# Fitting a minibinder to a biotin carboxyl carrier protein

How does a small protein grip a surface where acidic side chains, which prefer water, lie among greasy ones, which prefer burial? That is the problem at this site on the biotin carboxyl carrier protein of acetyl-CoA carboxylase from a Syntrophomonadaceae bacterium. All structures and outcomes here are computed, so each effect on binding reflects a computational score of the interface rather than an experiment.

The target sequence is: MNIDEIRELILLLNETDVGELEIETDSFRISLRKGVSENGPSNGNRSKLSKKDKDNDVAQEKVEVNENLVEVQAPMVGTFYAAPSPDSAPYVKIGDHVEKGQTLCIVEAMKLMNEIKAEVSGKIVDILVENAEPVEYGQPIFLIEKD

The starting binder, 64 residues long, is: GYKRYKEYLKIKGVRIIFYFGYDRIYFRNGKLYIPYKDISKEEYEYYYETAMKIIYKVAKIFLQ

Structure prediction before any mutation:
């Protein structure tokens, strides 16, 4: 991806309420952010930009959207560990099916090891953090496609 | 819709995260995932339409 293409994407982001865009392929990973203050004026009120209710029934074909996706978020500030010890296999991998109550990872805070358990049964679609990386409260760690 | 653009990006292995403030929309395996079932119909359609606009632009970049 070259600089002109990046510029076009940034210009497009400026026309939307999308404040950040992450694009990843096998070849590269790029993160594009607006230089934003919190709640930029007028651009933060996105509810009025989409007026496509049933009243305007133009030939819009709705694409199937998977509403069964659930985020697993970090419950506290700490360090993410994918396994119970450095010598152990990870609790889960992308593509694994997990059950409600199954341990997914550990978040270590102040020498306390906190097991993070699945709140739903489903398939791990993505793991958004790497082993031994810091996490913040509310930061998404896993994406699970709910059964 | 432009089903072929989503299929093209799927074939290219393109993964996208759209940040709408604290809300996150995911594009994985040629599908949009909107993980918030408490949003209004208007917000849902807005997320979808906005994400698809960006997806079309990304797909055009890779087609060039």
């Amino acid at each position: 991806m070259n600089i002109d293409e990046i510029r076009e994407l940034i210009l497009l982001l400026n026309e939307t309420d999308v404040g950040e865009l992450e694009i990843e392929t096998d070849s590269f990973r790029i993160s594009l952010r607006k230089g934003v203050s919190e709640n930029g004026p007028s651009n933060g009120n996105r509810s009025k930009l989409s007026k496509k209710d049933k009243d305007n029934d133009v030939a819009q074909e709705k694409v199937e959207v998977n509403e069964n996706l659930v985020e697993v978020q970090a419950p506290m500030v700490g360090t993410f560990y994918a396994a119970p010890s450095p010598d152990s296999a990870p609790y889960v991998k992308i593509g694994d099916h997990v059950e409600k109550g199954q341990t997914l990872c550990i978040v270590e805070a102040m020498k306390l090891m906190n097991e993070i358990k699945a709140e739903v049964s489903g398939k791990i679609v993505d793991i958004l953090v790497e082993n031994a990386e810091p996490v913040e409260y509310g930061q998404p760690i896993f994406l699970i496609e709910k059964d | 819709g432009y089903k072929r653009y989503k299929e093209y990006l799927k074939i290219k292995g393109v993964r996208i995260i759209f940040y709408f403030g604290y809300d996150r929309i995911y594009f994985r395996n040629g599908k949009l995932y909107i993980p918030y079932k408490d949003i209004s119909k208007e917000e849902y359609e807005y997320y979808y339409e906005t994400a698809m606009k960006i997806i079309y632009k990304v797909a055009k970049i890779f087609l060039q």

The binder has two helices and three strands. Each design edits the best binder so far, called the incumbent, and is compared with it.

## The first strand and the helices

What happens with Y19H in the binder's first strand and F27Y in its second? The design scores about level with the starting binder, which remains the incumbent. Histidine keeps the tyrosine's backbone hydrogen bonds to target G19 and E20 and its hydrogen bond to E22, but no longer packs against E22. Binder Y27 only grazes target V63. The pose shifts, with no net gain.

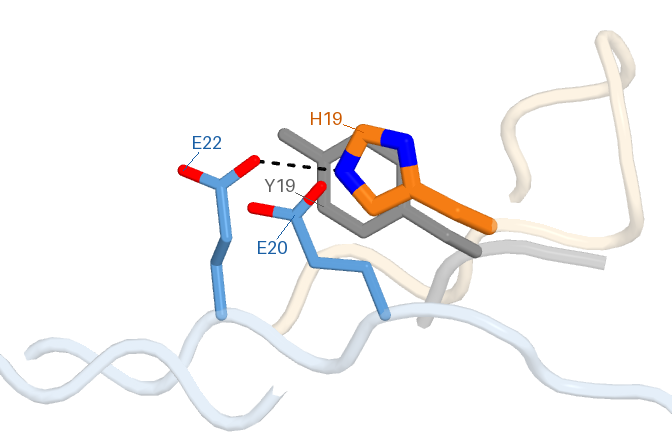
Y19H beside target E20 and E22, with the old side chain gray, the new one orange and target residues blue. Throughout, dashed lines are the polar contacts of just the one model drawn; the text goes by what most predictions agree on, which may be fewer bonds.

Does I11L, in the first helix, make a difference? It scores above the incumbent and is carried forward. Neither side chain steadily touches the target, but elsewhere binder V14 now meets target T25, Y26 meets L69, and K31 meets E64. Leucine generally suits helices better than isoleucine, so the benefit may come through the binder's own structure.

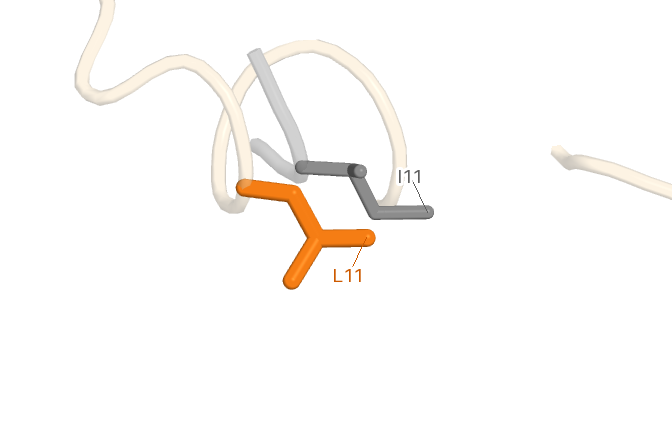
I11L, with no target residue near enough to be drawn.

What if Y19H is paired with Y44K, in the second helix? This pair scores above the incumbent, and both edits stay. Binder H19 preserves the tyrosine's contacts. At position 44, tyrosine lay against target V65 and E67, whereas lysine leaves V65 and forms a salt bridge with E67. Binder I34 also reaches E67, while K31 loses its bridge to target E64. Matching a positive charge to an acid is a plausible source of the gain, though the lysine is never tested alone.

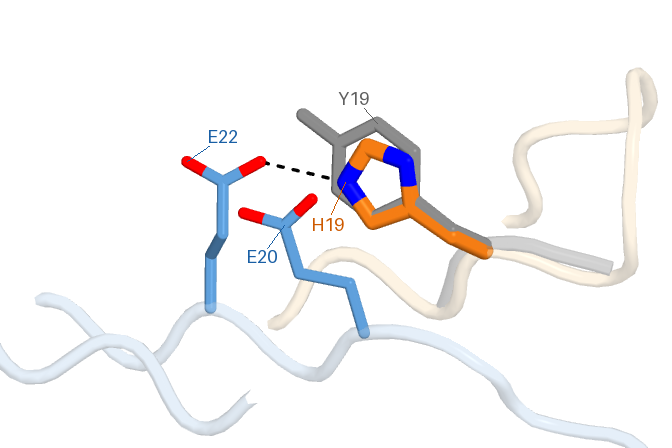
Y19H with target E20 and E22.

How does I54T fare, further along the second helix? It scores below the incumbent and is dropped. Threonine still touches target L12 and L21, as isoleucine does, but it is smaller and brings a hydroxyl to these leucines, probably a poor trade. Binder Y36 also loses contact with target V70, although K31 regains its bridge to E64.

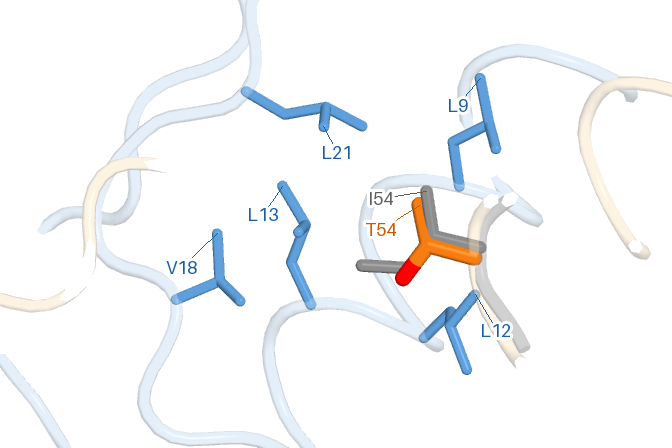
I54T among target L9, L12, L13, V18 and L21.

## Along the sheet and its flanks

What comes of swapping aromatics, with Y33F in the third strand and F62Y near the binder's end? The score is essentially unchanged, so the incumbent stays. Binder F33 keeps the contacts with target N66, L69 and V125, suggesting that the ring matters more than the hydroxyl. Binder Y62 holds on to target F28 and adds T25, without evident reward.

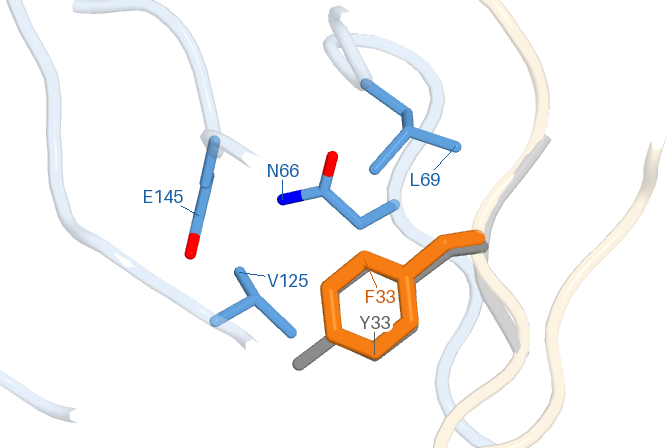
Y33F with target N66, L69, V125 and E145.

Can the first and third strands take I17H and K31N? The design scores far below the incumbent and is set aside. Binder H17 retains backbone bonding to target E22 but loses the isoleucine's packing there, and the short N31 merely brushes target E64, where lysine rested. Binder I16 also lets go of target L21, H19 loses a hydrogen bond to E22, and Y26 stops packing against E71. Isoleucine favors strands, so its removal may loosen this region, but either edit could be responsible.

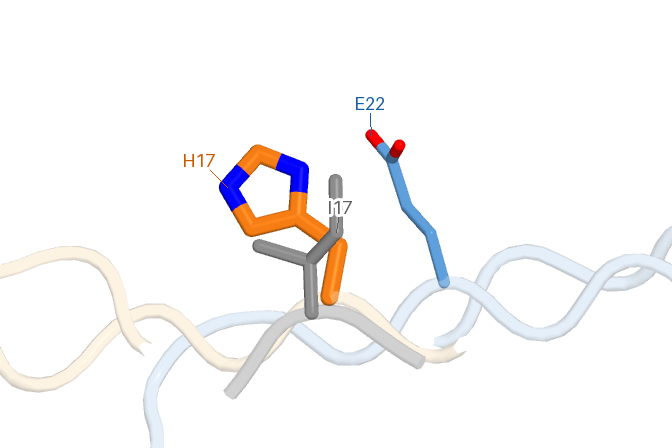
I17H next to target E22.

What about L32G in the third strand, together with the reversal K44Y? This lands far below the incumbent and is discarded. No reliable pose emerges, so the new contacts cannot be read. In the incumbent, binder L32 makes backbone hydrogen bonds with target E64 and N66, and K44 bridges to E67. Earlier designs dock with Y44, which points suspicion toward glycine, whose flexibility could unsettle the strand pairing.

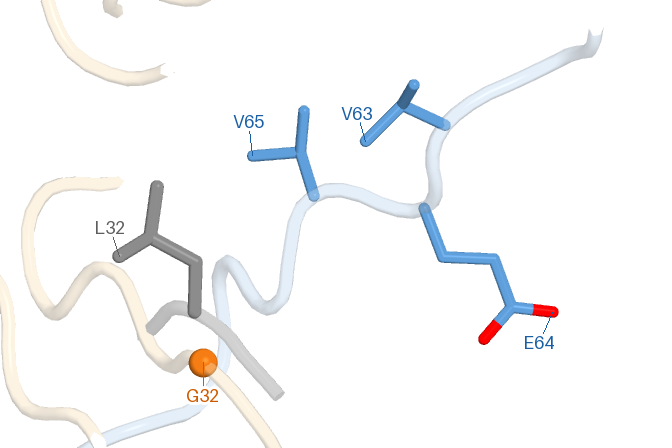
L32G with target V63, E64 and V65.

Suppose the first helix trades lysines for nonpolar residues, through K6L and K12V? The result is about even with the incumbent, and neither edit is kept. Binder position 6 moves from target E61 to V63, while position 12 gives up a faint touch on target T25 and D26. Binder K31 gains a bridge to target E64 and V14 leaves T25, so small gains and losses may cancel.

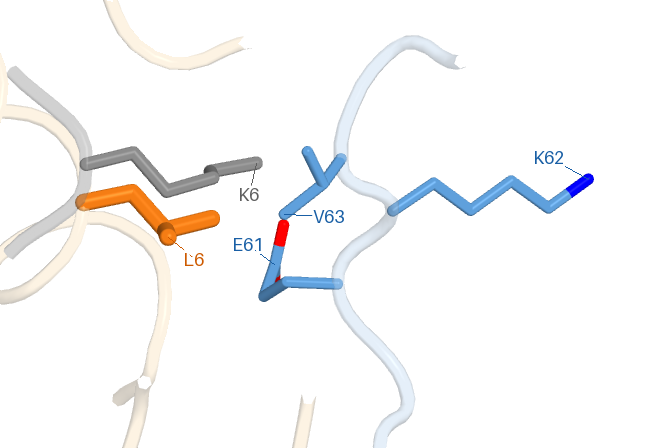
K6L near target E61, K62 and V63.

And K12L combined with G21P, in the loop after the first strand? Together they score above the incumbent and replace it. Binder L12 remains as marginal to target T25 and D26 as lysine was. Proline, however, settles against target D17, which glycine hardly reached. Its ring also restricts the backbone and may hold the loop in a useful shape, though the two edits cannot be credited separately.

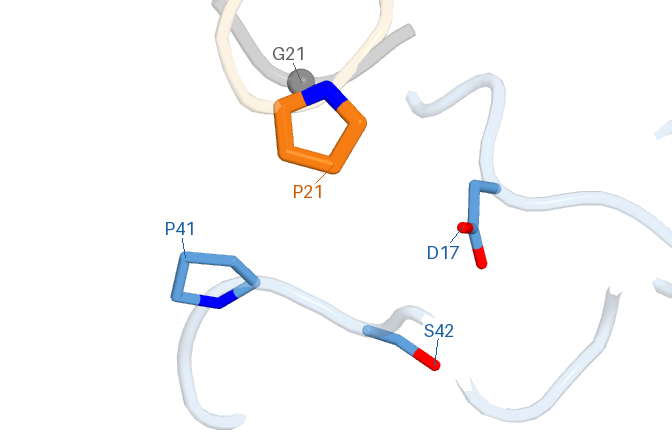
G21P near target D17, P41 and S42.

## Side chains on the strands and second helix

How much does one hydroxyl matter in F18Y, on the first strand? The design falls far below the incumbent and goes no further. Phenylalanine lies against target L21, but tyrosine lies against V18 in a shifted pose. Binder R15 moves its backbone bonding and salt bridge from target E24 to E22, as though the paired strands have slipped. The hydroxyl probably fits poorly in the greasy space beside L21.

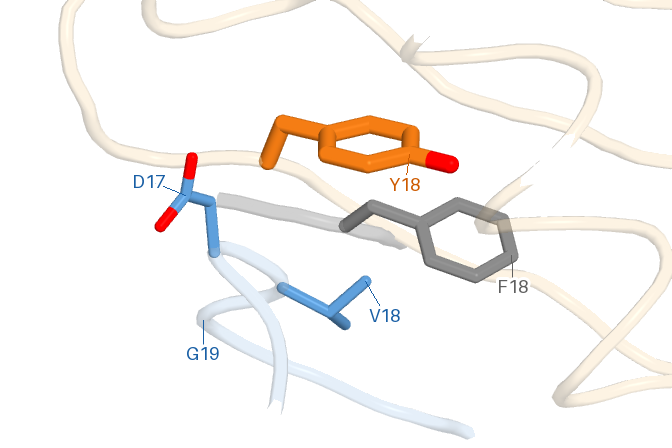
F18Y with target D17, V18 and G19, the old binder laid onto the new pose.

Could leucine serve in the second strand, as Y26L? It scores below the incumbent, so tyrosine stays. Binder Y26 packs against target L69, E71 and L143 and hydrogen-bonds to E71. Leucine keeps L69 and finds V125 but loses the rest, and binder R28 stops packing against target V125 and D126. This mixed patch seems to suit a broad ring with a polar tip.

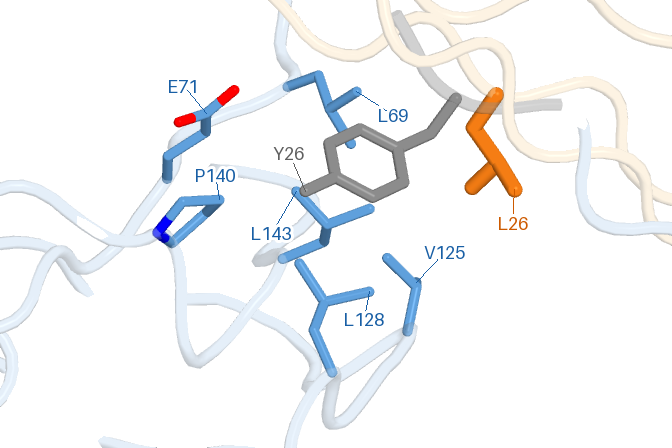
Y26L among target L69, E71, V125, L128, P140 and L143.

Are the basic residues interchangeable, with R24K in the second strand and K53R in the second helix? The score barely moves, and the incumbent holds. Binder K24 keeps the salt bridge to target E71 but loses P140. Binder R53 abandons the lysine's contacts with target L49 and D53 and bridges to E15 instead. Each charge still has an acidic partner, which may explain the tie.

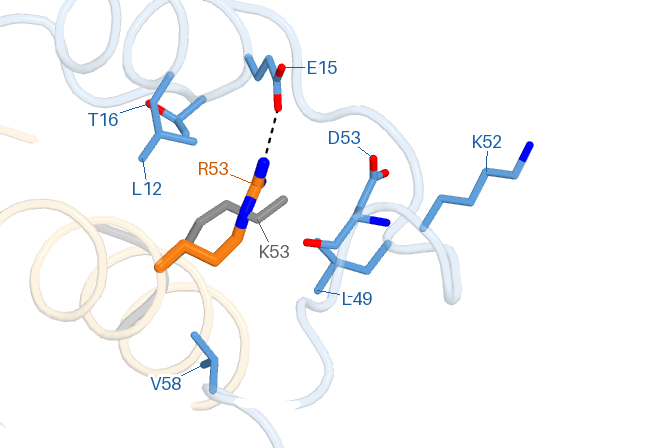
K53R with nearby target residues, including E15, L49 and D53.

What follows from I16V in the first strand and L32H in the third? The pair scores far below the incumbent and is not retained. The model yields no trustworthy placement. In the incumbent, binder I16 packs against target L21 and I23, and L32 rests on V63 while bonding to the target backbone. Both replacements of L32 accompany a lost pose, hinting that leucine is needed, but neither comes alone, and the shorter valine may contribute here.

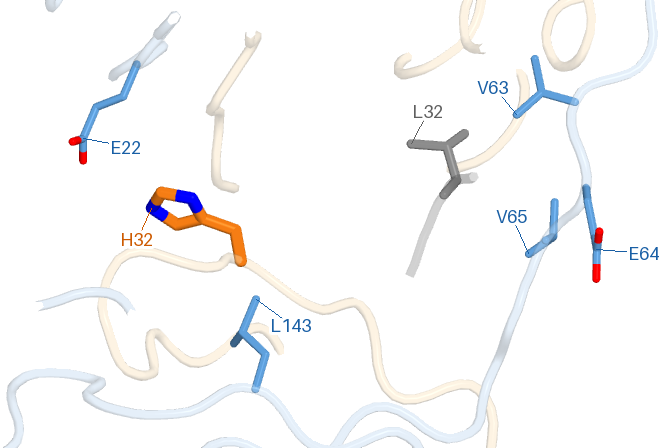
L32H with target residues including V63, E64 and V65, the variant laid onto the earlier design's pose.

Does shortening an acid in the second helix, E43D, register? This design roughly ties the incumbent and is not adopted. Binder E43 forms a salt bridge with target R46, whereas aspartate makes no lasting contact. That bridge apparently adds little to predicted binding.

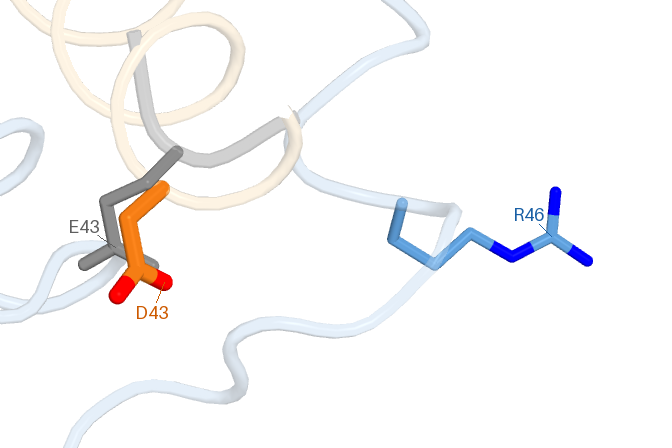
E43D near target R46.

Where do Y33N in the third strand and I54V in the second helix lead? They score far below the incumbent, which stays in place. Asparagine loses all the tyrosine's contacts, with target N66, L69, V125 and E145. Valine keeps target L12 but no longer reaches L21. The pose shifts, and binder I16 loses L21 too. Blame cannot be divided, but the result fits a preference for a ring at binder position 33 and a sizeable nonpolar group at 54.

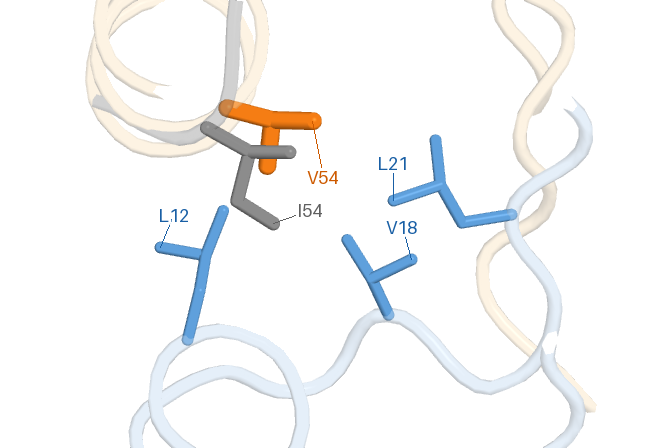
I54V with target L12, V18 and L21, the old binder laid onto the new pose.

How do rings do in the first strand and second helix, as I17F and K53H? The design comes in below the incumbent and is left behind. Binder F17 keeps its contacts with target E22 and adds E20, yet neighboring I16 loses target L21 and H19 loses its side-chain hold on E22, both echoes of I17H. Binder H53, largely uncharged, still touches target L49 but gives up the hydrogen bond there and the salt bridge to D53. Either change could account for the drop.

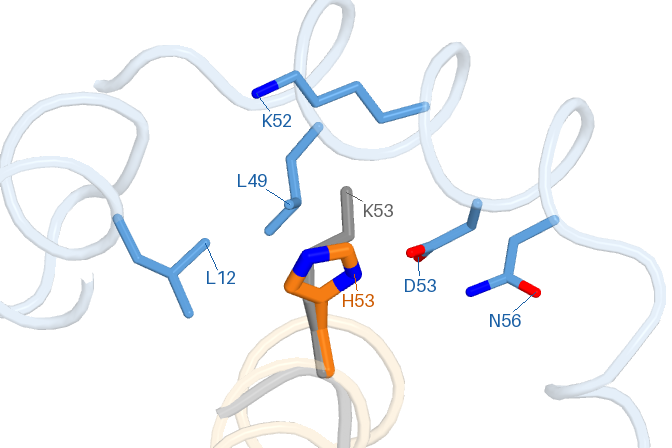
K53H with target L12, L49, K52, D53 and N56.

What does F18Y do in the company of E43L? It scores below the incumbent, and neither edit is taken up. Binder Y18 again trades target L21 for V18, and R15 again slides from target E24 to E22. Binder L43 loses the bridge to target R46. The drop is milder than with F18Y alone, for reasons the contacts leave unclear.

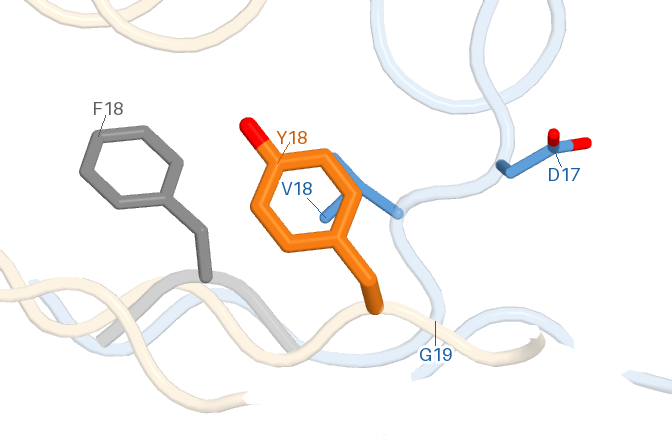
F18Y near target D17, V18 and G19, with the old binder superimposed on the new pose.

## The whole interface

The best design carries I11L, K12L, Y19H, G21P and Y44K. It scores far above the starting binder, and its interface is predicted with confidence.

Its sequence is: GYKRYKEYLKLLGVRIIFHFPYDRIYFRNGKLYIPYKDISKEEKEYYYETAMKIIYKVAKIFLQ

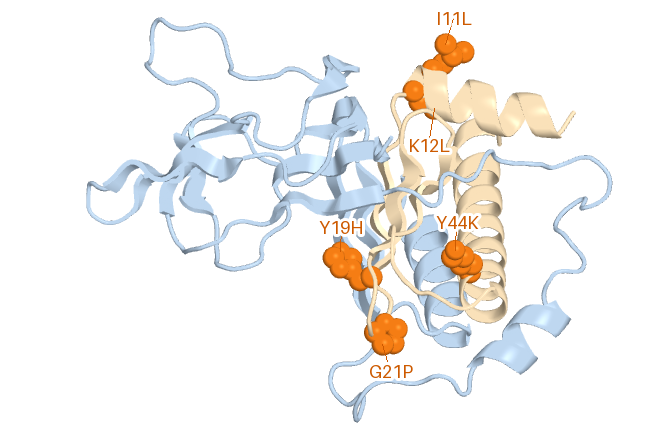
The final complex, with the target pale blue, the binder pale orange and side chains that differ from the start as orange spheres.

What does this target want? The predictions favor backbone pairing in two places: binder R15, I17 and H19 along target G19 to E24, and binder L32, I34 and Y36 along target E64 to L69. Around target L21 they favor fully nonpolar side chains, most clearly binder F18 and I54, with weaker evidence for I16. Binder position 26 prefers tyrosine to leucine, and position 33 appears to need an aromatic ring.

The best predicted design also places positive residues at binder positions 24, 44 and 53, facing target acids, with proline in the loop at 21 and leucine in the helix at 11. The predictions argue against adding hydroxyls beside target L21 and, less certainly because those edits come in pairs, against replacing binder I17 or L32 or removing the ring at 33.